The target was the integrase from Virgibacillus, possibly a single domain of it, whose residues appear here without a prefix: MYIEKTKSKGVYYLYLRKYDGRIRYGTKKRTLYAFGRLEKARNNLIEWKNDISKLPEDLKKHGCTRDDLEKWISQTHSKPAGFQNNPLVHM

The starting antibody Fv, with heavy (H:) and light (L:) chains each numbered sequentially, was: VH: EVQLVESGGGLIQPGGSLRLSCSASEFTVSDYYMTWVRQAPGKGLEWVSIILNTGLINYADSVKGRFSISRDDSRNTLYLQMNSLRAEDTAVYYCARLLLEPTDDTSIEGLDIWGQGTMVTVSS VL: QSALTQPPSASGSPGQSVTISCTGTRSNNLDGVYVSWYQQHPGKAPKLIISEDDNRPSGVPARFSGSKSGNRASLTVSGLQTEDEADYYCSSVDLVRILIVFGTGTKVTVL

Computed backbone of the complex, before any changes:
Amino acid sequence: MYIEKTKSKGVYYLYLRKYDGRIRYGTKKRTLYAFGRLEKARNNLIEWKNDISKLPEDLKKHGCTRDDLEKWISQTHSKPAGFQNNPLVHM
Amino acid sequence: EVQLVESGGGLIQPGGSLRLSCSASEFTVSDYYMTWVRQAPGKGLEWVSIILNTGLINYADSVKGRFSISRDDSRNTLYLQMNSLRAEDTAVYYCARLLLEPTDDTSIEGLDIWGQGTMVTVSS
Amino acid sequence: QSALTQPPSASGSPGQSVTISCTGTRSNNLDGVYVSWYQQHPGKAPKLIISEDDNRPSGVPARFSGSKSGNRASLTVSGLQTEDEADYYCSSVDLVRILIVFGTGTKVTVL
Repeated sequence: MYIEKTKSKGVYYLYLRKYDGRIRYGTKKRTLYAFGRLEKARNNLIEWKNDISKLPEDLKKHGCTRDDLEKWISQTHSKPAGFQNNPLVHM
Repeated sequence: EVQLVESGGGLIQPGGSLRLSCSASEFTVSDYYMTWVRQAPGKGLEWVSIILNTGLINYADSVKGRFSISRDDSRNTLYLQMNSLRAEDTAVYYCARLLLEPTDDTSIEGLDIWGQGTMVTVSS
Repeated sequence: QSALTQPPSASGSPGQSVTISCTGTRSNNLDGVYVSWYQQHPGKAPKLIISEDDNRPSGVPARFSGSKSGNRASLTVSGLQTEDEADYYCSSVDLVRILIVFGTGTKVTVL
């Protein structure tokens, strides 16, 4: 479970993704949650980290923790890095 | 022009109170994270307080319980209420805009707009 | 709260290069965190000269450059000019704790 920043027409959007097995030409990504525009997403993550009772049900069902929120907040304020944003899932 | 202008500084005795104002031109204060930063004479920059566009607030430990940041959206103005002032609060106080999400390829994240500062002197 | 560590001063002759370091602390580690740099002339407000470690805002001369490796950021002023004599501050934003940290500041003198 990892976040990904996607740029479209000069605007950044934030998604929660999961690798969902292999397909013919690589790995399949699944979107678990769409946060929206990066500014709004960042503000929501901060609000939920400070008041976990506001965490959306869709994120709760994926096992989102306060530690996940803190990690994701920091990632919204750092350089996009293709390898840094990839989950190290080797299980 | 995009601009911030501070006012309300002056000479005050220890234990006194003072309210600083920061008026914004050509942008809406409530759309951004806004900050107060101070600088004692001959010293470095010290972050004082921040208010997020959502209204969430934080303070430096040195001013918690004594200072209060606020904004008036109808006047497009940021405030810093300073109570129980001490000599160590003597500084030039700047308001500044924290830009985190530019909408173009020239991504700029930082305190991009500063006011000129207003001097607060706390002296007996 | 701890300030980021900078040398108190640096100097160079016109045309030379000066590099200023900015080192994170235990509570304010810079690894994986954007660093910005501010220039301040005497009696003036600070001015943002580097954002996002190495990005130069419009209107900032190309002789200013930033870099970051791990817990250490650097500002380099190449082709030093008399108007570069100023104080320089690094800074980072921590959105988890919702605070801003400044470096201790470096006075650059042009000899």

All structures and changes in binding came from computation, not experiment.

The first variant combined H:L100V, in CDR-H3, with L:E52D, in CDR-L2. H:Leu100 had packed against Arg42, while L:Glu52 only grazed Lys79. Predicted binding was reduced, and the complex could not be modelled reliably. Both side chains were shorter and may have lost their reach, but neither could be blamed individually.

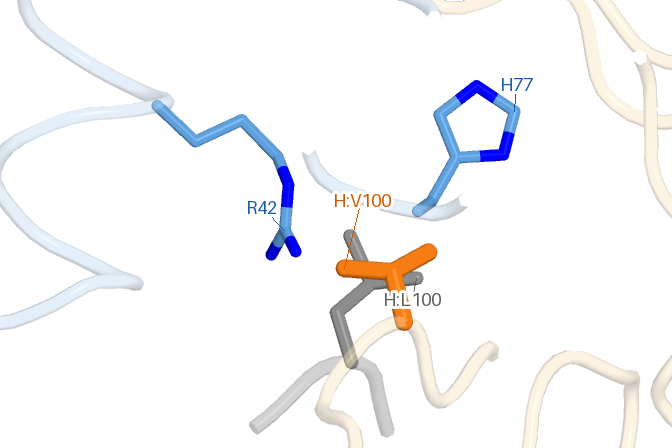
H:L100V beside Arg42 and His77, with the old side chain gray, the new one orange and target residues blue. Throughout, dashed lines are the polar contacts of just the one model drawn; the discussion ignores those that don't recur across predictions.

Next came L:V33Y and L:V93I. L:Val33, in CDR-L1, had no consistent target contact, and L:Val93, in CDR-L3, lay against His77. The pair was predicted to be tolerated, with no real gain, so the baseline stayed. L:Tyr33 found no partner, and L:Ile93 simply took over valine's packing.

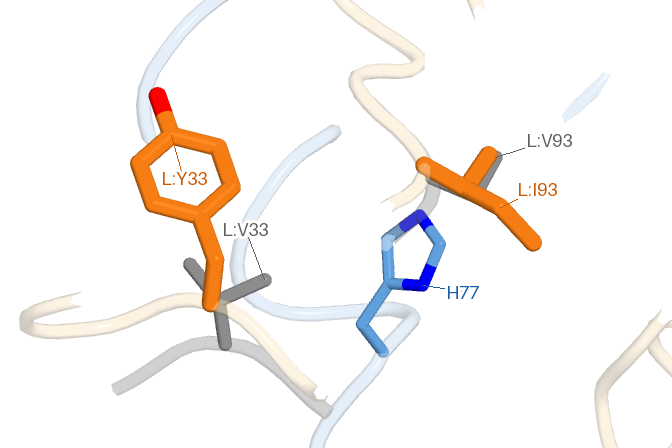
L:V93I and L:V33Y, shown with His77.

L:Y34R replaced a CDR-L1 tyrosine that packed on His77, Ser78 and Lys79 and hydrogen-bonded to the backbone of the latter two. This was expected to hurt. No dependable pose emerged; a flexible positive side chain was probably a poor substitute for the ring so near Lys79.

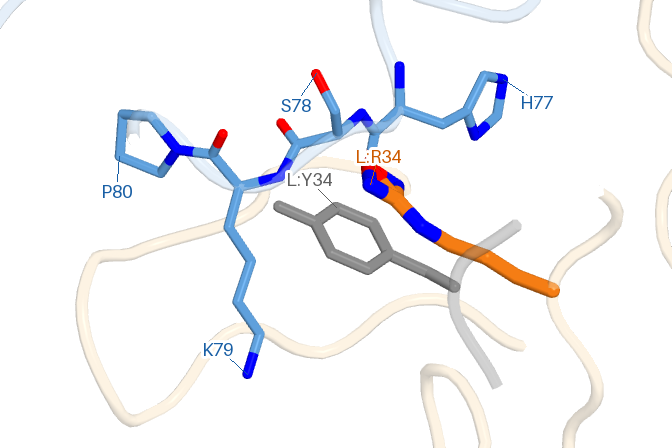
L:Y34R with His77, Ser78, Lys79 and Pro80.

The same tyrosine was then mutated by L:Y34L, together with L:D53E at a CDR-L2 aspartate that had no lasting contact. The modelled interface improved, and this became the baseline. L:Leu34 kept only the His77 packing, so tyrosine's hydrogen bonds were apparently dispensable, while L:Glu53 just reached Lys79. A compact hydrophobe or a longer acid could each have contributed.

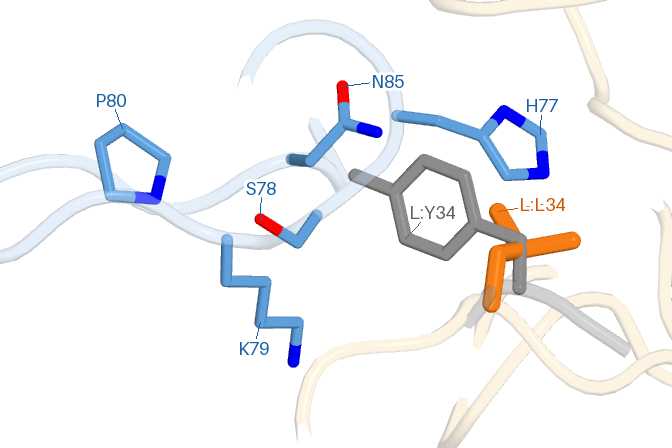
L:Y34L with His77, Ser78 and Lys79.

H:L56R and L:L34I altered a CDR-H2 leucine that now only brushed Ile46 and Asn50, and the leucine resting on His77. The pair was predicted to be severely damaging and left no trustworthy pose. Arginine added charge to an already basic neighbourhood, and isoleucine moved the branch closer to the backbone; either might have been responsible.

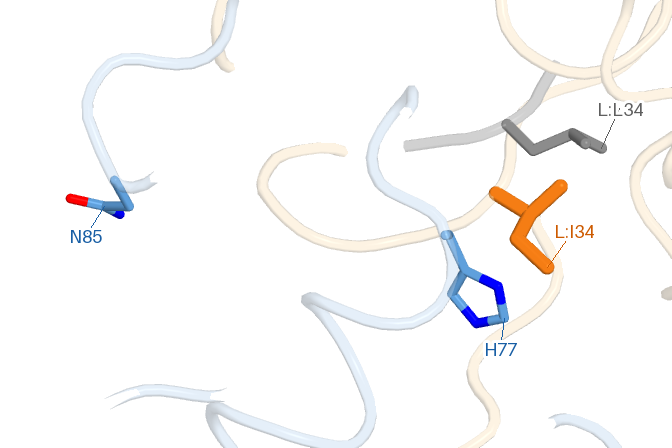
L:L34I near His77 and Asn85.

L:L34E, on its own, put an acid in place of that leucine on His77. Predicted binding fell, and the binder could not be placed with confidence. Since arginine had also fared poorly, this spot seemed to prefer uncharged packing to either charge.

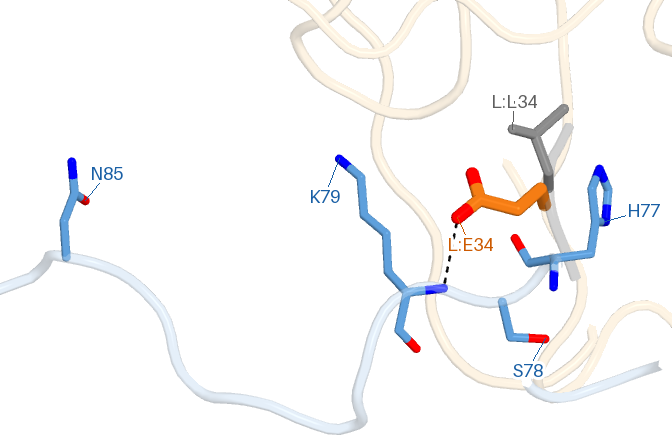
L:L34E with His77, Ser78 and Lys79.

In CDR-L3, L:I98D changed an isoleucine that packed against Ile46, on a target helix. It was expected to hurt badly. There was no reliable pose to inspect, but aspartate would plausibly lose the hydrophobic contact and pay to shed its water beside a nonpolar side chain.

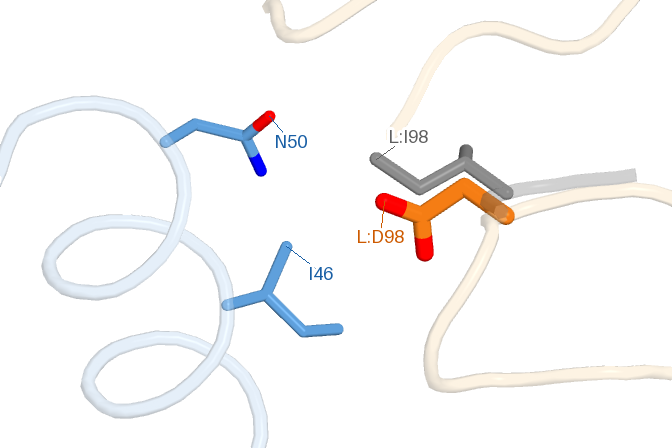
L:I98D laid onto the earlier design's pose, with Ile46 and Asn50.

L:V93T introduced a hydroxyl into the valine that lay against His77. Predicted binding was essentially unchanged, and valine was retained. Threonine, similar in shape, made only glancing contact with the histidine, suggesting that little depended on this packing.

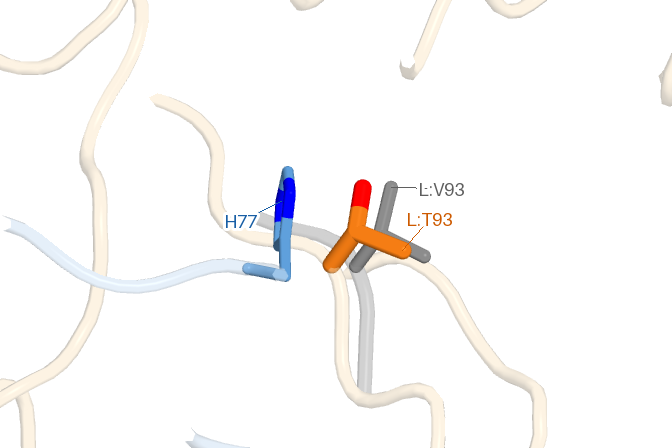
L:V93T beside His77.

H:P102G removed a CDR-H3 proline that had scarcely touched Tyr12. The mutation was predicted to be advantageous and joined the baseline. Glycine itself only skimmed Glu39, but its neighbours gained: H:Glu101 packed on Tyr12 and made a backbone hydrogen bond to Arg42, and H:Thr103 hydrogen-bonded to Glu39. Releasing proline's backbone constraint probably let the loop settle against the target.

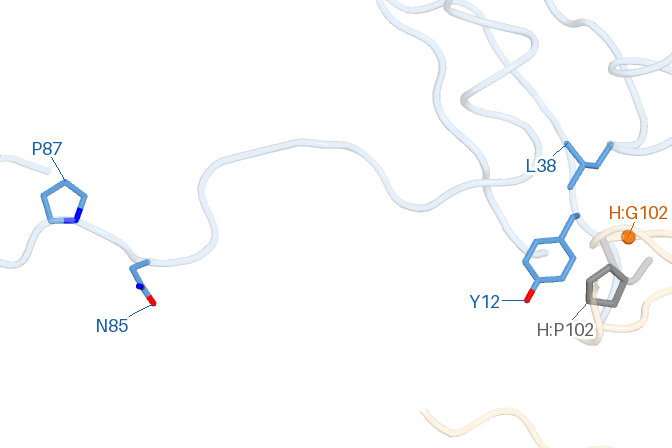
H:P102G with Tyr12 and Leu38.

H:E101Y was then paired with L:V93I. Besides its Tyr12 and Arg42 contacts, H:Glu101 had packed on Leu38 and formed a salt bridge with Lys5; L:Val93 still lay on His77. Predicted binding improved, and both mutations were carried forward. H:Tyr101 kept the backbone bond to Arg42 and packed on His77, which L:Ile93 touched only lightly. The salt bridge and the H:Thr103 bond to Glu39 were gone. The earlier neutral result with L:V93I pointed towards tyrosine as the source of the gain, although it was not tested alone.

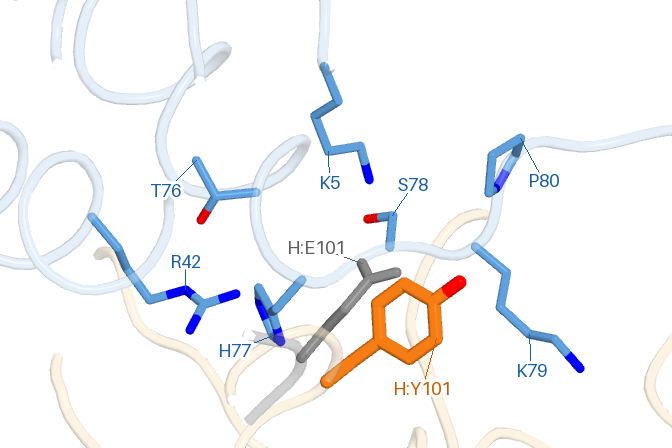
H:E101Y with Lys5, Arg42 and His77.

L:L95M exchanged a CDR-L3 leucine that packed on Arg42 and His77. The modelled interface neither improved nor deteriorated appreciably, so leucine stayed. Methionine traded Arg42 for Ile46, kept the His77 packing and added a backbone hydrogen bond to that histidine, apparently an even exchange.

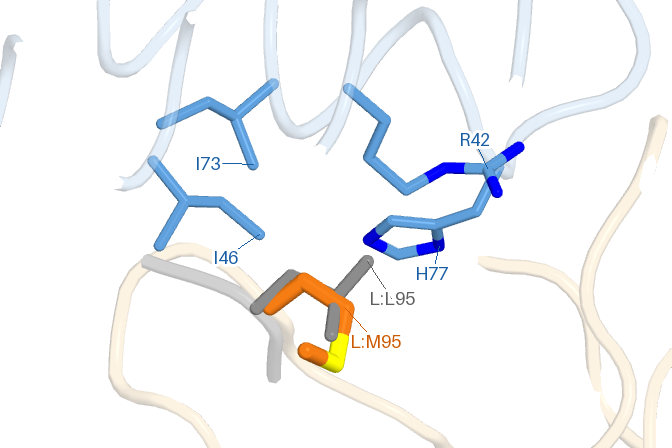
L:L95M among Arg42, Ile46 and His77.

H:Y101D and L:L95Y changed two residues that each contacted both Arg42 and His77. Predicted binding was sharply reduced, with no convincing pose. Aspartate may have been too short and polar to pack, or tyrosine too bulky for a site that had accepted leucine and methionine; the two effects could not be separated.

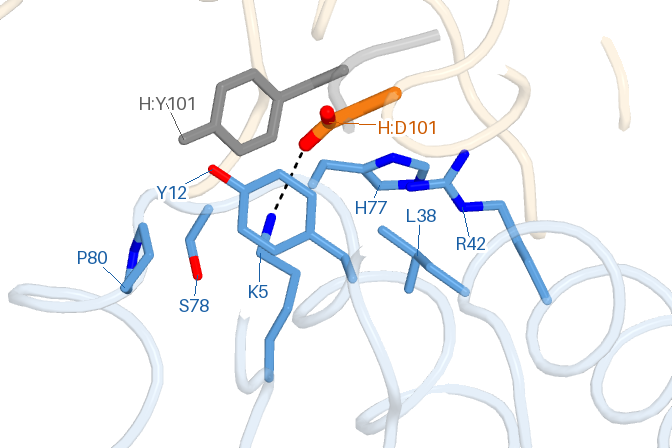
H:Y101D with Tyr12, Leu38, Arg42 and His77.

H:Y101I alone replaced the tyrosine that packed on His77 and bonded through its backbone to Arg42. This was expected to help, and it became the baseline. Isoleucine preserved the backbone bond and packed on Tyr12 instead. The position thus needed neither a charge nor a ring, and a branched hydrophobe probably fitted better against that strand residue.

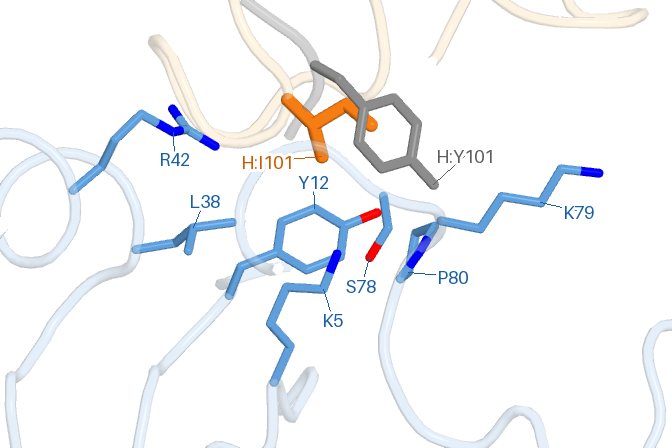
H:Y101I with Tyr12, Leu38 and Arg42.

In CDR-L2, L:E52V was combined with L:E53D. L:Glu52 had been at the fringe of Lys79, while L:Glu53 by now formed a salt bridge with it. The modelled interface deteriorated markedly. L:Val52 and L:Leu34 packed on Lys79, but L:Asp53 made no stable contact and H:Ile101 left Tyr12. Nonpolar packing seemed a poor replacement for acids around this lysine.

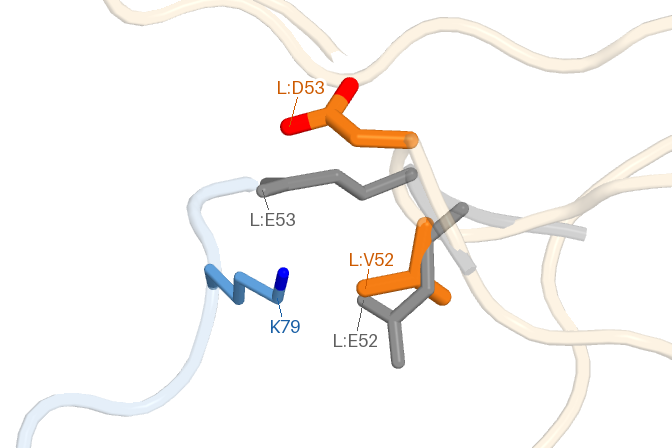
L:E52V and L:E53D beside Lys79.

L:E52V was also tried singly, removing only the glutamate that grazed Lys79. It too was predicted to be highly damaging. Valine held no contact and the pose shifted: L:Glu53 gained a backbone hydrogen bond to Lys79, but H:Leu100 lost Arg42, and H:Ile101 lost both Tyr12 and Arg42. The slight direct contact did not explain so large an effect; the charge may have helped orient the binder. This mutation could therefore account for the preceding loss without L:E53D.

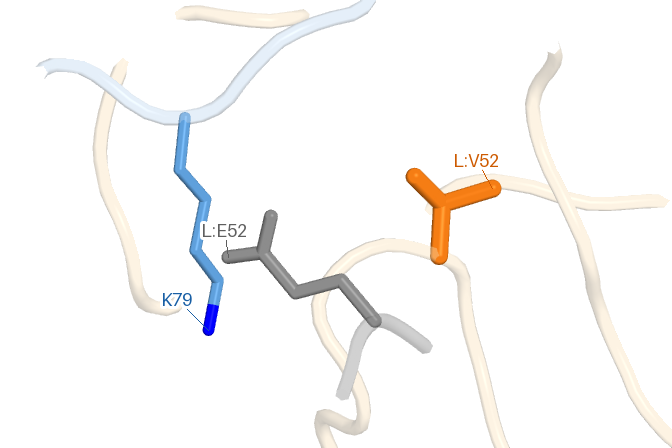
L:E52V beside Lys79.

H:D105E and L:L34F enlarged a CDR-H3 aspartate that just touched Gly10 and the leucine on His77. Together they were expected to hurt substantially. H:Glu105 packed on Gly10 and L:Phe34 on His77, but H:Glu109 lost its own His77 packing. Crowding around the histidine was possible, though neither mutation was isolated.

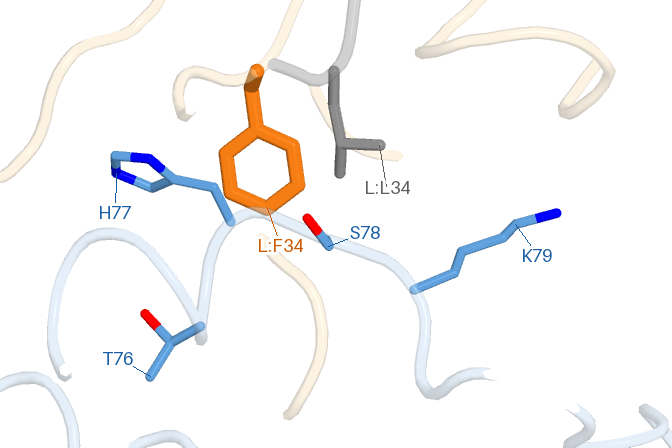
L:L34F with Thr76, His77, Ser78 and Lys79.

The best design overall was the baseline reached with H:Y101I, carrying H:E101I, H:P102G, L:Y34L, L:D53E and L:V93I relative to the start. Its predicted binding was greatly improved, though confidence in the modelled interface was only moderate.

Its sequence was: VH: EVQLVESGGGLIQPGGSLRLSCSASEFTVSDYYMTWVRQAPGKGLEWVSIILNTGLINYADSVKGRFSISRDDSRNTLYLQMNSLRAEDTAVYYCARLLLIGTDDTSIEGLDIWGQGTMVTVSS VL: QSALTQPPSASGSPGQSVTISCTGTRSNNLDGVLVSWYQQHPGKAPKLIISEEDNRPSGVPARFSGSKSGNRASLTVSGLQTEDEADYYCSSIDLVRILIVFGTGTKVTVL

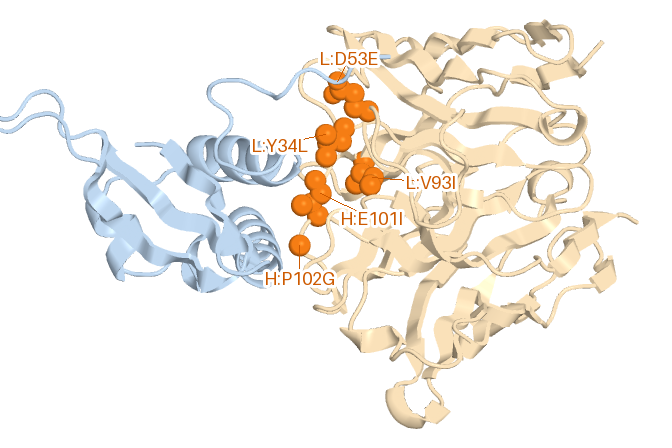
The final complex, with the target pale blue, the binder pale orange and side chains differing from the start as orange spheres.

Against this target, the predictions favored uncharged packing across the helices, with acids near Lys79. In CDR-H3, that meant H:Leu100 on Arg42 and a hydrophobe, best of those tried isoleucine, at H:101, packing on Tyr12 and bonding through its backbone to Arg42, with glycine next door. His77 was covered by H:Glu109 and a medium-sized nonpolar residue, L:Leu34. Lys79 was best served by glutamates at L:52 and L:53, the latter forming the salt bridge. L:98 called for a hydrophobe near Ile46, even though that contact was not prominent in the final model, whereas L:93 and L:95 accepted conservative substitutions.

Other anchors were never mutated, so their preferences remained untested: H:Tyr33 and H:Asn53 hydrogen-bonded to Asn43, H:Thr54 packed on it, H:Leu52 covered Ile46, and L:Val96 packed on Glu70 and Ile73 while its backbone bonded to Lys49. The clearest things to avoid, by prediction, were either charge at L:34, aspartate at L:98 and valine in place of the acid at L:52.